# Tuning a nanobody against a Micromonospora zinc finger protein

The surface this nanobody covers combines helices rich in charged and aliphatic side chains with loops containing proline and cysteine. It belongs to a zinc finger domain-containing protein from Micromonospora aurantiaca.

Target sequence: MDRVEERMTEQQAADQVWDALMKLSEIAARSRHQQRELYPLIRQIVDAVVARGVRAPGTGLFVPCPVCNAMVGQRCITIPGHILHDSIHPERVELCKETIGR

Starting nanobody: QVQLVESGGGLVQAGGSLRLSCTASGRTSSINIMAWFRQAPGKERDRVSAILIRSGLAWYHDSVKGRFTISRDNAKNTVYLQMNSLKPEDTAVYYCAATTFRYGVNPEDFQYWGQGTQVTVSS

In silico complex, binder last:
Amino acid sequence: MDRVEERMTEQQAADQVWDALMKLSEIAARSRHQQRELYPLIRQIVDAVVARGVRAPGTGLFVPCPVCNAMVGQRCITIPGHILHDSIHPERVELCKETIGR
Amino acid sequence: QVQLVESGGGLVQAGGSLRLSCTASGRTSSINIMAWFRQAPGKERDRVSAILIRSGLAWYHDSVKGRFTISRDNAKNTVYLQMNSLKPEDTAVYYCAATTFRYGVNPEDFQYWGQGTQVTVSS
């Protein structure tokens, strides 16, 4: 039983989860017929990971947007009068930092 | 269980002000977000404003930004919506909502709802 050689650290496991969620979010963005199914699943995984105390990246992608109502994992859309930074509204980043972000 | 009770609705002339209150009772310690929604006849329920209970961070629908202010008094388990410069299009039933989720944007995110209070703005 060489569990030490096969075990990830908690940080490595967290990094893999967020990387996988980012990749799933990119797939959902290109999957127009299945977005309604994929984004709720991404949210379900994010919620479960966060319930275990793991903090999300501070980018804002993994909270819903209070400006444009983008779903968890979904990039923001343009709203007149609101600036986007890397396809994310600054208000969404602030919500992330106050809730689940690191 | 959490119960929410709104107050402060009524009839007001355009340009006037109202202050809504919502008091939570029951198992309130797990509430993370409280919000105000509104629903005009024949329309879907829209988010007006929300506040994170722990930090006080607030956000607003664009149509009310600069006119409405949400605030909290955690000692009283109460949130307020100060509505200034009211317009006829603000006429709606206003609902208080609360959730134990870490974030809440859409009505589906909110577990607890008040009965609603009517706000009518006449020209």
């Amino acid at each position: 039983m060489d569990r030490v050689e096969e075990r990830m650290t908690e940080q490595q496991a967290a990094d893999q989860v967020w990387d996988a969620l980012m990749k799933l979010s990119e797939i959902a963005a290109r999957s127009r017929h299945q977005q309604r199914e994929l984004y709720p699943l991404i949210r379900q995984i994010v919620d479960a990971v966060v319930a275990r105390g793991v903090r999300a990246p501070g980018t804002g992608l993994f909270v819903p947007c209070p400006v444009c109502n983008a779903m968890v994992g979904q990039r923001c859309i343009t709203i007149p009068g609101h600036i986007l930074h890397d396809s994310i509204h600054p208000e969404r980043v602030e919500l992330c930092k106050e809730t689940i972000g690191r | 269980q959490v119960q929410l009770v709104e107050s402060g609705g009524g009839l007001v002339q355009a340009g006037g002000s109202l202050r809504l209150s919502c008091t939570a009772s029951g198992r309130t310690s797990s509430i993370n977000i409280m919000a105000w929604f509104r629903q005009a006849p024949g329309k879907e329920r829209d988010r007006v404003s929300a506040i994170l209970i722990r930090s006080g961070l607030a956000w607003y629908h664009d149509s009310v930004k600069g006119r409405f202010t949400i605030s909290r008094d955690n000692a009283k388990n109460t949130v307020y919506l100060q509505m200034n410069s009211l317009k006829p299009e603000d006429t709606a039933v206003y609902y208080c909502a609360a959730t134990t989720f870490r974030y809440g944007v859409n009505p589906e995110d909110f577990q607890y709802w008040g009965q609603g209070t009517q706000v009518t703005v006449s020209s």

All structures and binding changes here are computational predictions, not observations. Numbering runs sequentially along each chain and follows no antibody scheme.

Initially, the binder's CDR2 lies against target E94, L95, E98 and T99, while CDR3 reaches target R43, D47, P64 and I100. In the binder's framework, R47 hydrogen-bonds to target N69 and the P66 backbone, and D62 to target H82. Each step mutates the baseline, the best design so far, which is replaced only by a predicted improvement.

## L52→A, Y103→F and N106→Q

For this binder, L52→A, Y103→F and N106→Q together are predicted to hinder binding. Binder L52 packs against target E98 and T99, Y103 hydrogen-bonds to target D47, and N106 grazes target N69. Alanine shortens the first side chain and phenylalanine removes the second's hydroxyl, but the variant cannot be placed confidently, and no single mutation can be blamed.

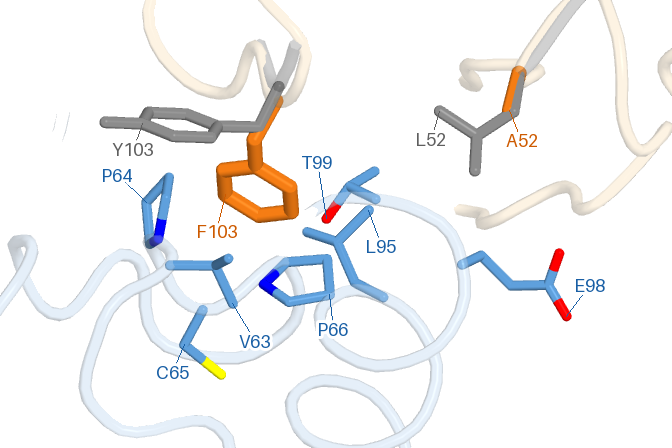
Y103→F and L52→A overlaid on the baseline pose near target P64, E98 and T99, with old side chains gray, new ones orange and target residues blue. In every panel, a dashed line is a polar contact in that particular model; the text goes by what most predictions agree on, which may be fewer bonds.

## S55→N, W59→Y and V105→D

Combining S55→N, W59→Y and V105→D seems to diminish predicted affinity. Binder S55 hydrogen-bonds to target E98, W59 covers target P66 and L95, and V105 rests on target P64. The new pose is uncertain, though a smaller ring and a charge beside proline could both weaken nonpolar packing.

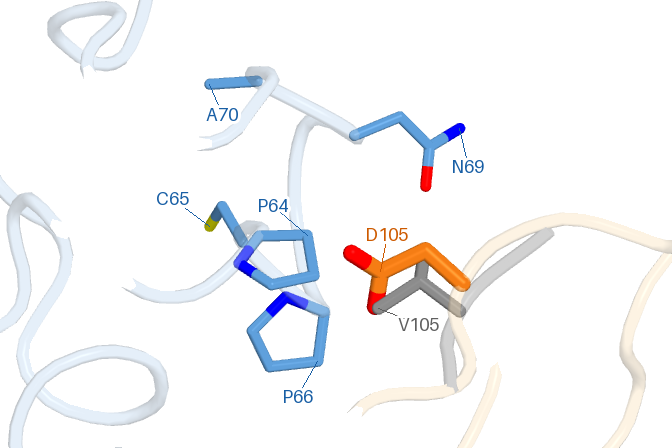
V105→D overlaid on the baseline pose near target P64 and P66.

## L57→V

The L57→V variant is expected to bind more weakly than the baseline. In CDR2, leucine lies against target E94 and E98, whose side chains have nonpolar stems. No reliable pose emerges, but valine, one carbon shorter, may fail to reach them.

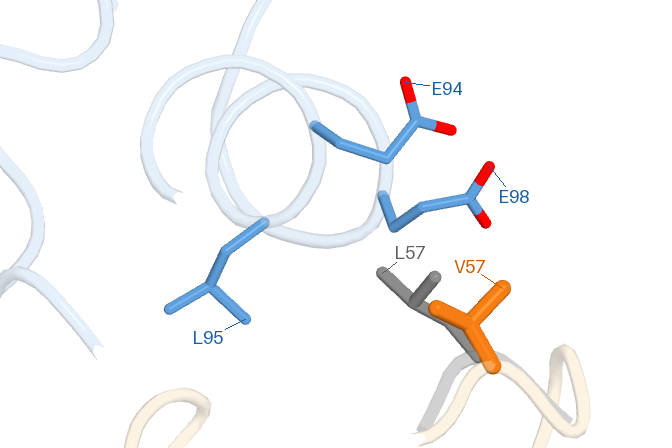
L57→V overlaid on the baseline pose near target E94 and E98.

## L57→V, Y103→G and D109→E

The binder with L57→V, Y103→G and D109→E should, by prediction, bind less avidly than the baseline. Glycine removes the ring that packs against target R43, P64 and V72, while glutamate lengthens the side chain forming a salt bridge with R43. The pose is unresolved, and since L57→V is unfavorable alone, this says little about the other two.

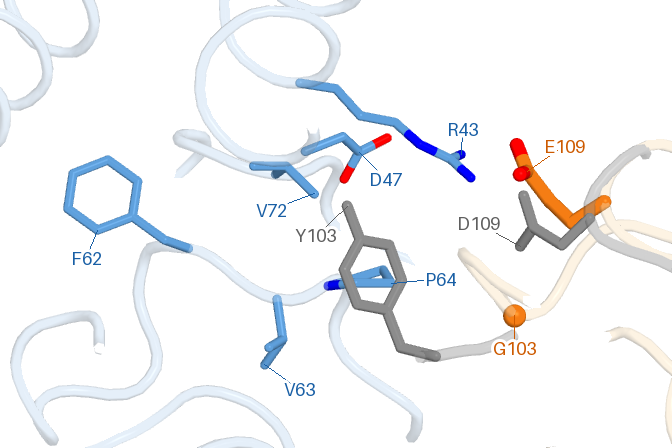
Y103→G and D109→E overlaid on the baseline pose near target R43, D47 and P64.

## F101→N

With F101→N in place, the target is predicted to be engaged better than by the baseline. This CDR3 phenylalanine has no steady contact, and asparagine only brushes target R43. Meanwhile, binder R47 trades its hydrogen bond to target N69 for bonds to the C65 and C68 backbone. The benefit may therefore be indirect, through how the nanobody sits. N101 joins the baseline.

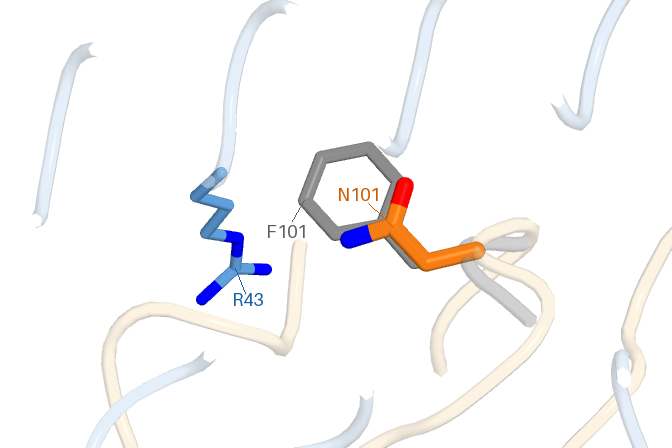
F101→N beside target R43.

## R102→W

For this binder, R102→W is computed to hinder binding severely. The CDR3 arginine packs against target V50 and I100, close to the like charge of target R55. Tryptophan removes that charge, yet the variant has no dependable pose. Its broad, rigid ring may simply not fit.

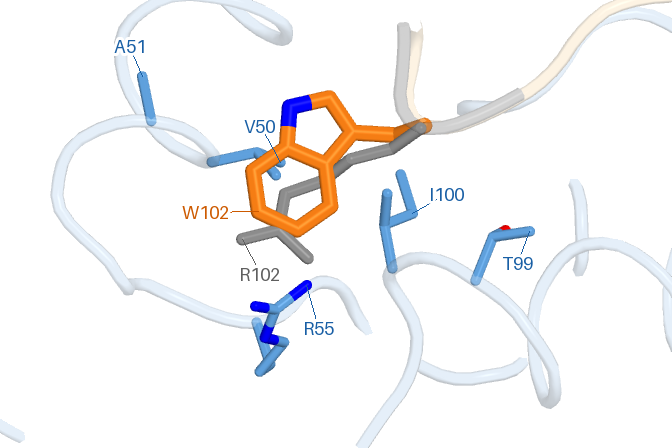
R102→W near target V50, R55 and I100.

## R102→P

R102→P seems to enhance predicted affinity. Proline gives up the contact with target V50 but keeps I100, and puts no positive charge near target R55. It plausibly relieves repulsion without tryptophan's bulk, and may also stiffen CDR3. P102 is carried forward.

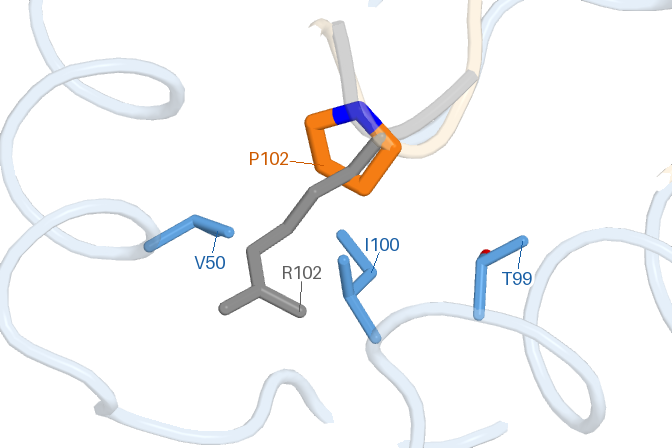
R102→P near target V50 and I100.

## S55→A

The S55→A variant is expected to bind far more weakly than the baseline. Alanine lacks the hydroxyl with which this CDR2 serine hydrogen-bonds to target E98, and the complex no longer settles into a credible pose. So large an effect from so small a change suggests that this bond helps anchor the loop.

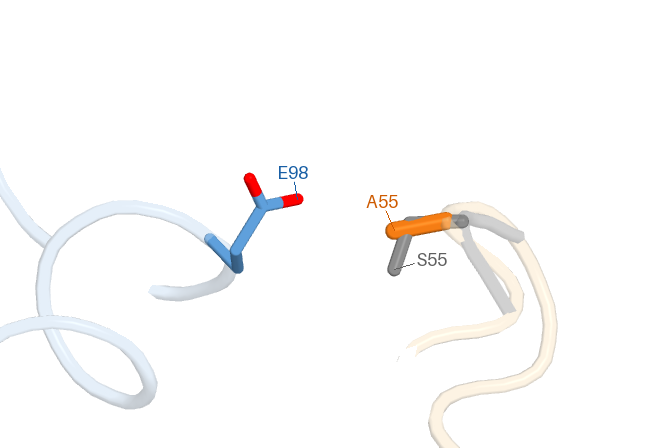
S55→A overlaid on the baseline pose beside target E98.

## L52→F, S55→R and Y103→Q

The binder with L52→F, S55→R and Y103→Q is predicted to bind much less avidly than the baseline. Binder Y103 now packs against target R43, V63, P64 and I100 and hydrogen-bonds to both the side chain and backbone of D47. Glutamine offers less nonpolar surface there, while the larger CDR2 residues may crowd target E98. With no trustworthy pose, these possibilities cannot be separated.

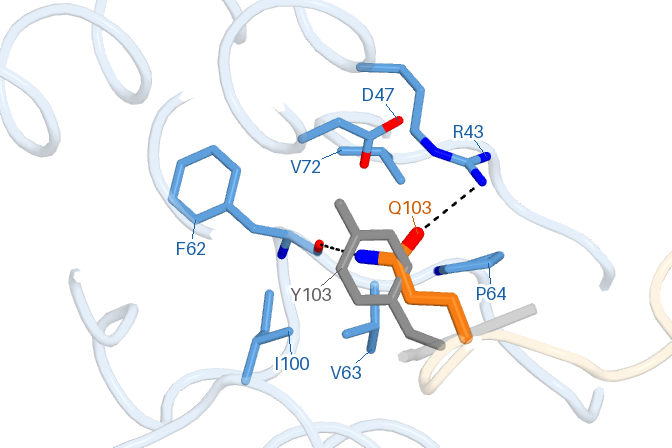
Y103→Q among target R43, D47, V63, P64 and I100.

## Y103→D

With Y103→D in place, predicted engagement is far worse than the baseline's. The variant's position is uncertain, but aspartate would bring a negative charge toward target D47 and the nonpolar V63, P64 and I100. Repulsion and the cost of burying a charge are both plausible causes.

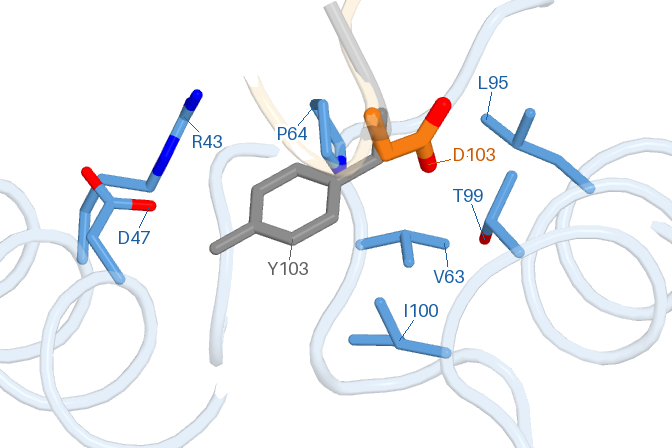
Y103→D overlaid on the baseline pose near target D47, V63 and I100.

## L52→K

For this binder, L52→K is predicted to hinder binding greatly. Lysine might look like a partner for target E98, but no convincing pose results. Leucine's packing against E98 and T99 probably matters more here than an opposite charge does.

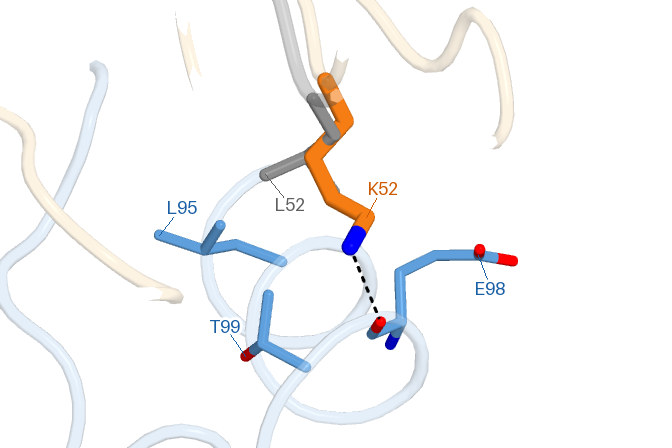
L52→K near target L95, E98 and T99.

## R54→Y, L57→R and W59→L

Together, R54→Y, L57→R and W59→L seem to diminish predicted affinity sharply. Binder R54 has no steady contact, whereas L57 packs on target E94 and E98, and W59 on target P66 and L95. Disturbing both packing residues could unseat CDR2, although the new pose is too uncertain to tell.

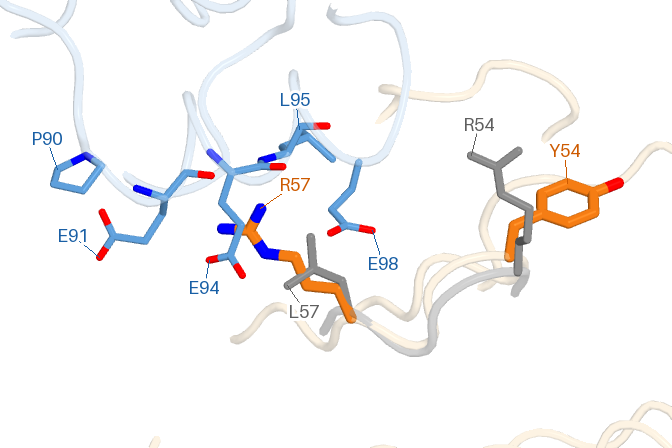
L57→R and R54→Y overlaid on the baseline pose near target E94 and E98.

## L52→Y, S55→D and Y103→F

The variant carrying L52→Y, S55→D and Y103→F is expected to bind far more weakly than the baseline. Aspartate would face target E98 with a like charge where serine offers a hydrogen bond. Tyrosine adds bulk near target T99, and phenylalanine lacks the hydroxyl for target D47. No firm pose emerges, and the individual effects remain unknown.

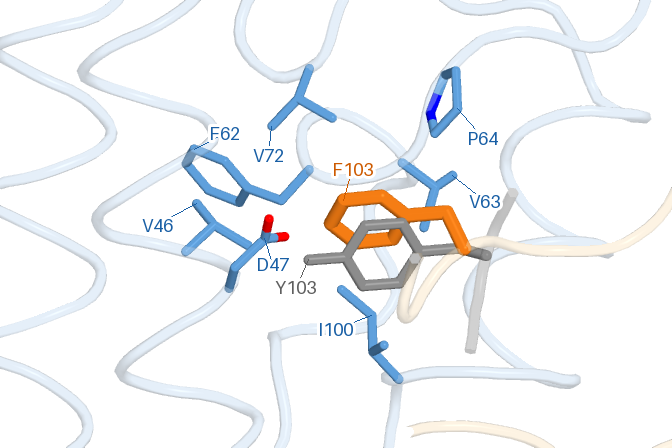
Y103→F near target D47, V63, P64 and I100.

## Y103→H

The binder with Y103→H should, by prediction, bind much less avidly than the baseline. Histidine keeps an aromatic ring, yet the variant cannot be positioned reliably. Its smaller, more polar ring may be a poor match for target V63, P64 and I100.

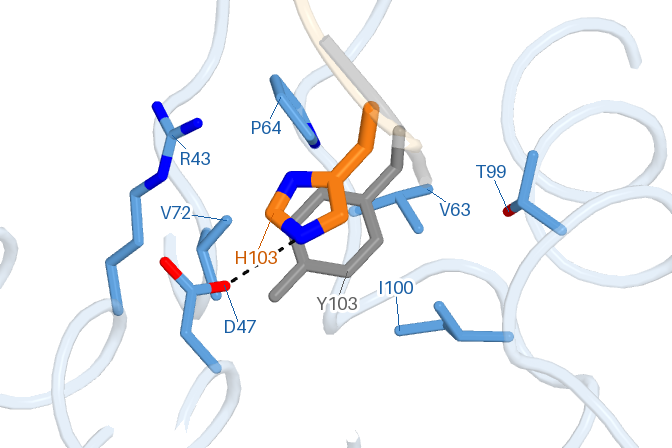
Y103→H among target D47, V63, P64 and I100.

## R54→N

With R54→N in place, the target is predicted to be engaged worse than by the baseline. Neither side chain makes a steady contact, although binder R47 loses its bond to the target C68 backbone. The contacts offer no clear explanation, but arginine may provide longer-range attraction to the acidic helix.

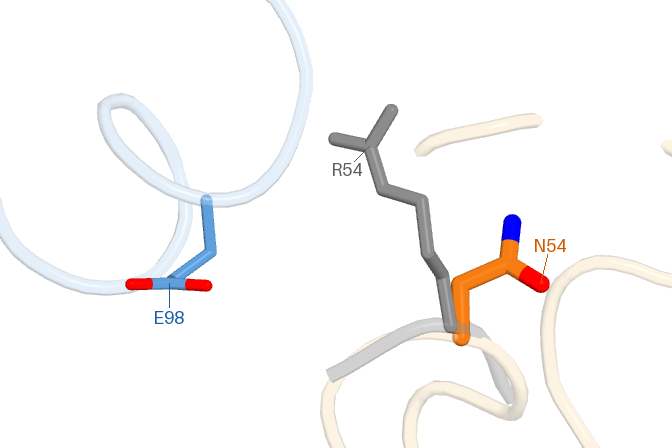
R54→N near target E98.

## S55→T, L57→F and Y103→Q

For this binder, S55→T, L57→F and Y103→Q together are computed to hinder binding severely. Threonine keeps a hydroxyl for target E98 but adds a methyl, phenylalanine adds bulk beside target E94, and glutamine brings polarity toward target V63 and I100. Any of these could contribute, and the pose is left undetermined.

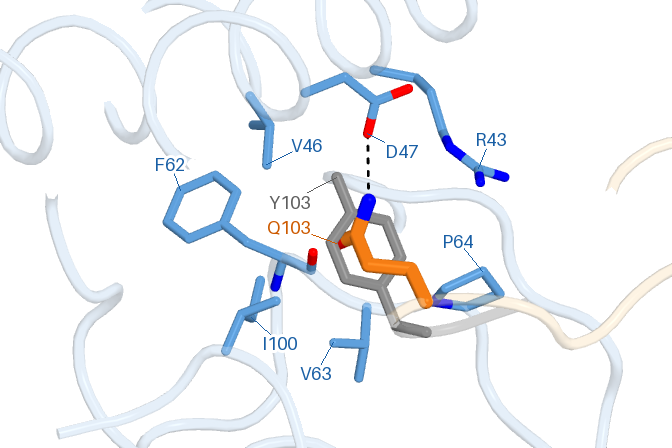
Y103→Q near target R43, D47, V63 and I100.

## Y103→L

Y103→L seems to leave predicted affinity roughly intact. Leucine keeps the packing against target R43, V63, P64 and I100 while losing the hydrogen bonds to D47. Set beside aspartate and histidine, this suggests that nonpolar packing matters more here than those bonds or an aromatic ring. The baseline keeps tyrosine.

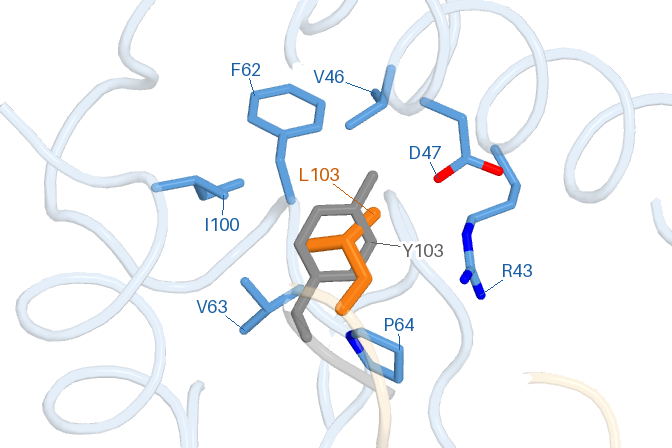
Y103→L among target R43, V63, P64 and I100.

## Y103→T, N106→G and D109→Y

The variant carrying Y103→T, N106→G and D109→Y is expected to bind more strongly than the baseline. Binder T103 packs against target V63, T99 and I100, leaving D47 behind. Binder Y109 exchanges a salt bridge with target R43 for packing against R43 and P64, both formerly touched by Y103. Position 106 has no steady contact before or after.

Elsewhere, binder V105 gains target L95, binder L52 loses target E98, and binder R47 loses its bonds to the target C65 and C68 backbone. The two new packing residues may share the old tyrosine's job, but no mutation can be credited alone. All three are kept.

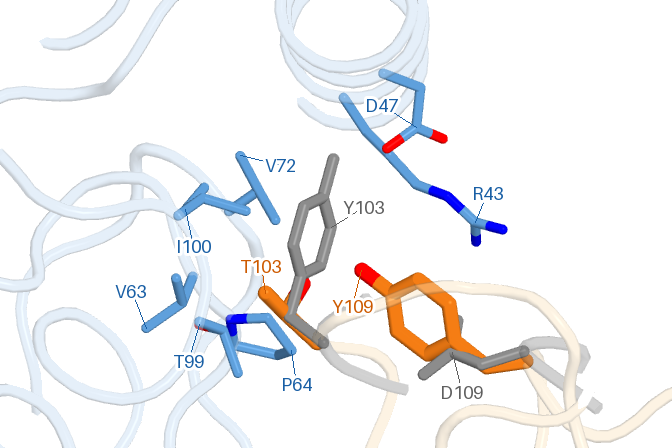
Y103→T and D109→Y near target R43, V63, P64, T99 and I100.

## What this target wants from a binder

The best design carries F101→N, R102→P, Y103→T, N106→G and D109→Y, all in CDR3. It is predicted to bind far better than the starting nanobody, with moderate confidence in the modelled interface.

Final nanobody: QVQLVESGGGLVQAGGSLRLSCTASGRTSSINIMAWFRQAPGKERDRVSAILIRSGLAWYHDSVKGRFTISRDNAKNTVYLQMNSLKPEDTAVYYCAATTNPTGVGPEYFQYWGQGTQVTVSS

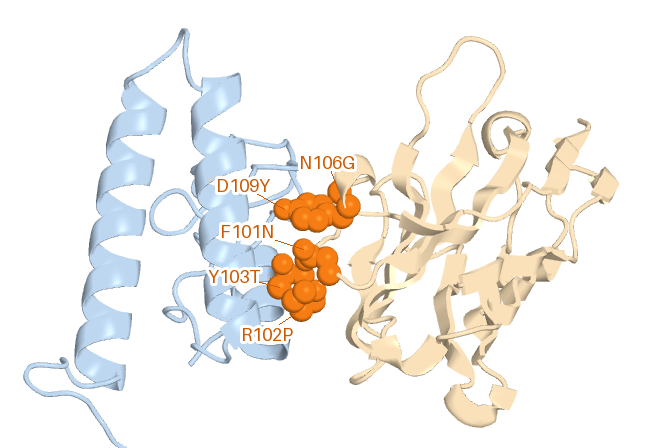
The whole final complex, with the target pale blue, the binder pale orange and side chains that differ from the start as orange spheres.

The predictions favor covering target V63, P64, P66, L95, T99 and I100 with uncharged side chains. In CDR3, that means asparagine at 101, compact proline at 102, and nonpolar surface at 103 and 105. Tyrosine or leucine serves at 103, as does threonine in the company of G106 and Y109. The hydrogen bonds to target D47 and the salt bridge to target R43 appear replaceable.

They also favor leaving CDR2 as it is: leucines at 52 and 57 against the helix, R54 nearby, a small hydroxyl-bearing residue at 55, and W59 over target P66 and L95, though W59 is never tested alone. Serine remains the preferred choice at 55, even though its bond to target E98 is not among the final contacts. Framework R47 and D62 retain hydrogen bonds to the target P66 backbone and H82.

The binder changes to avoid, by these predictions, are tryptophan at 102, aspartate or histidine at 103, lysine at 52, asparagine at 54, alanine at 55 and valine at 57.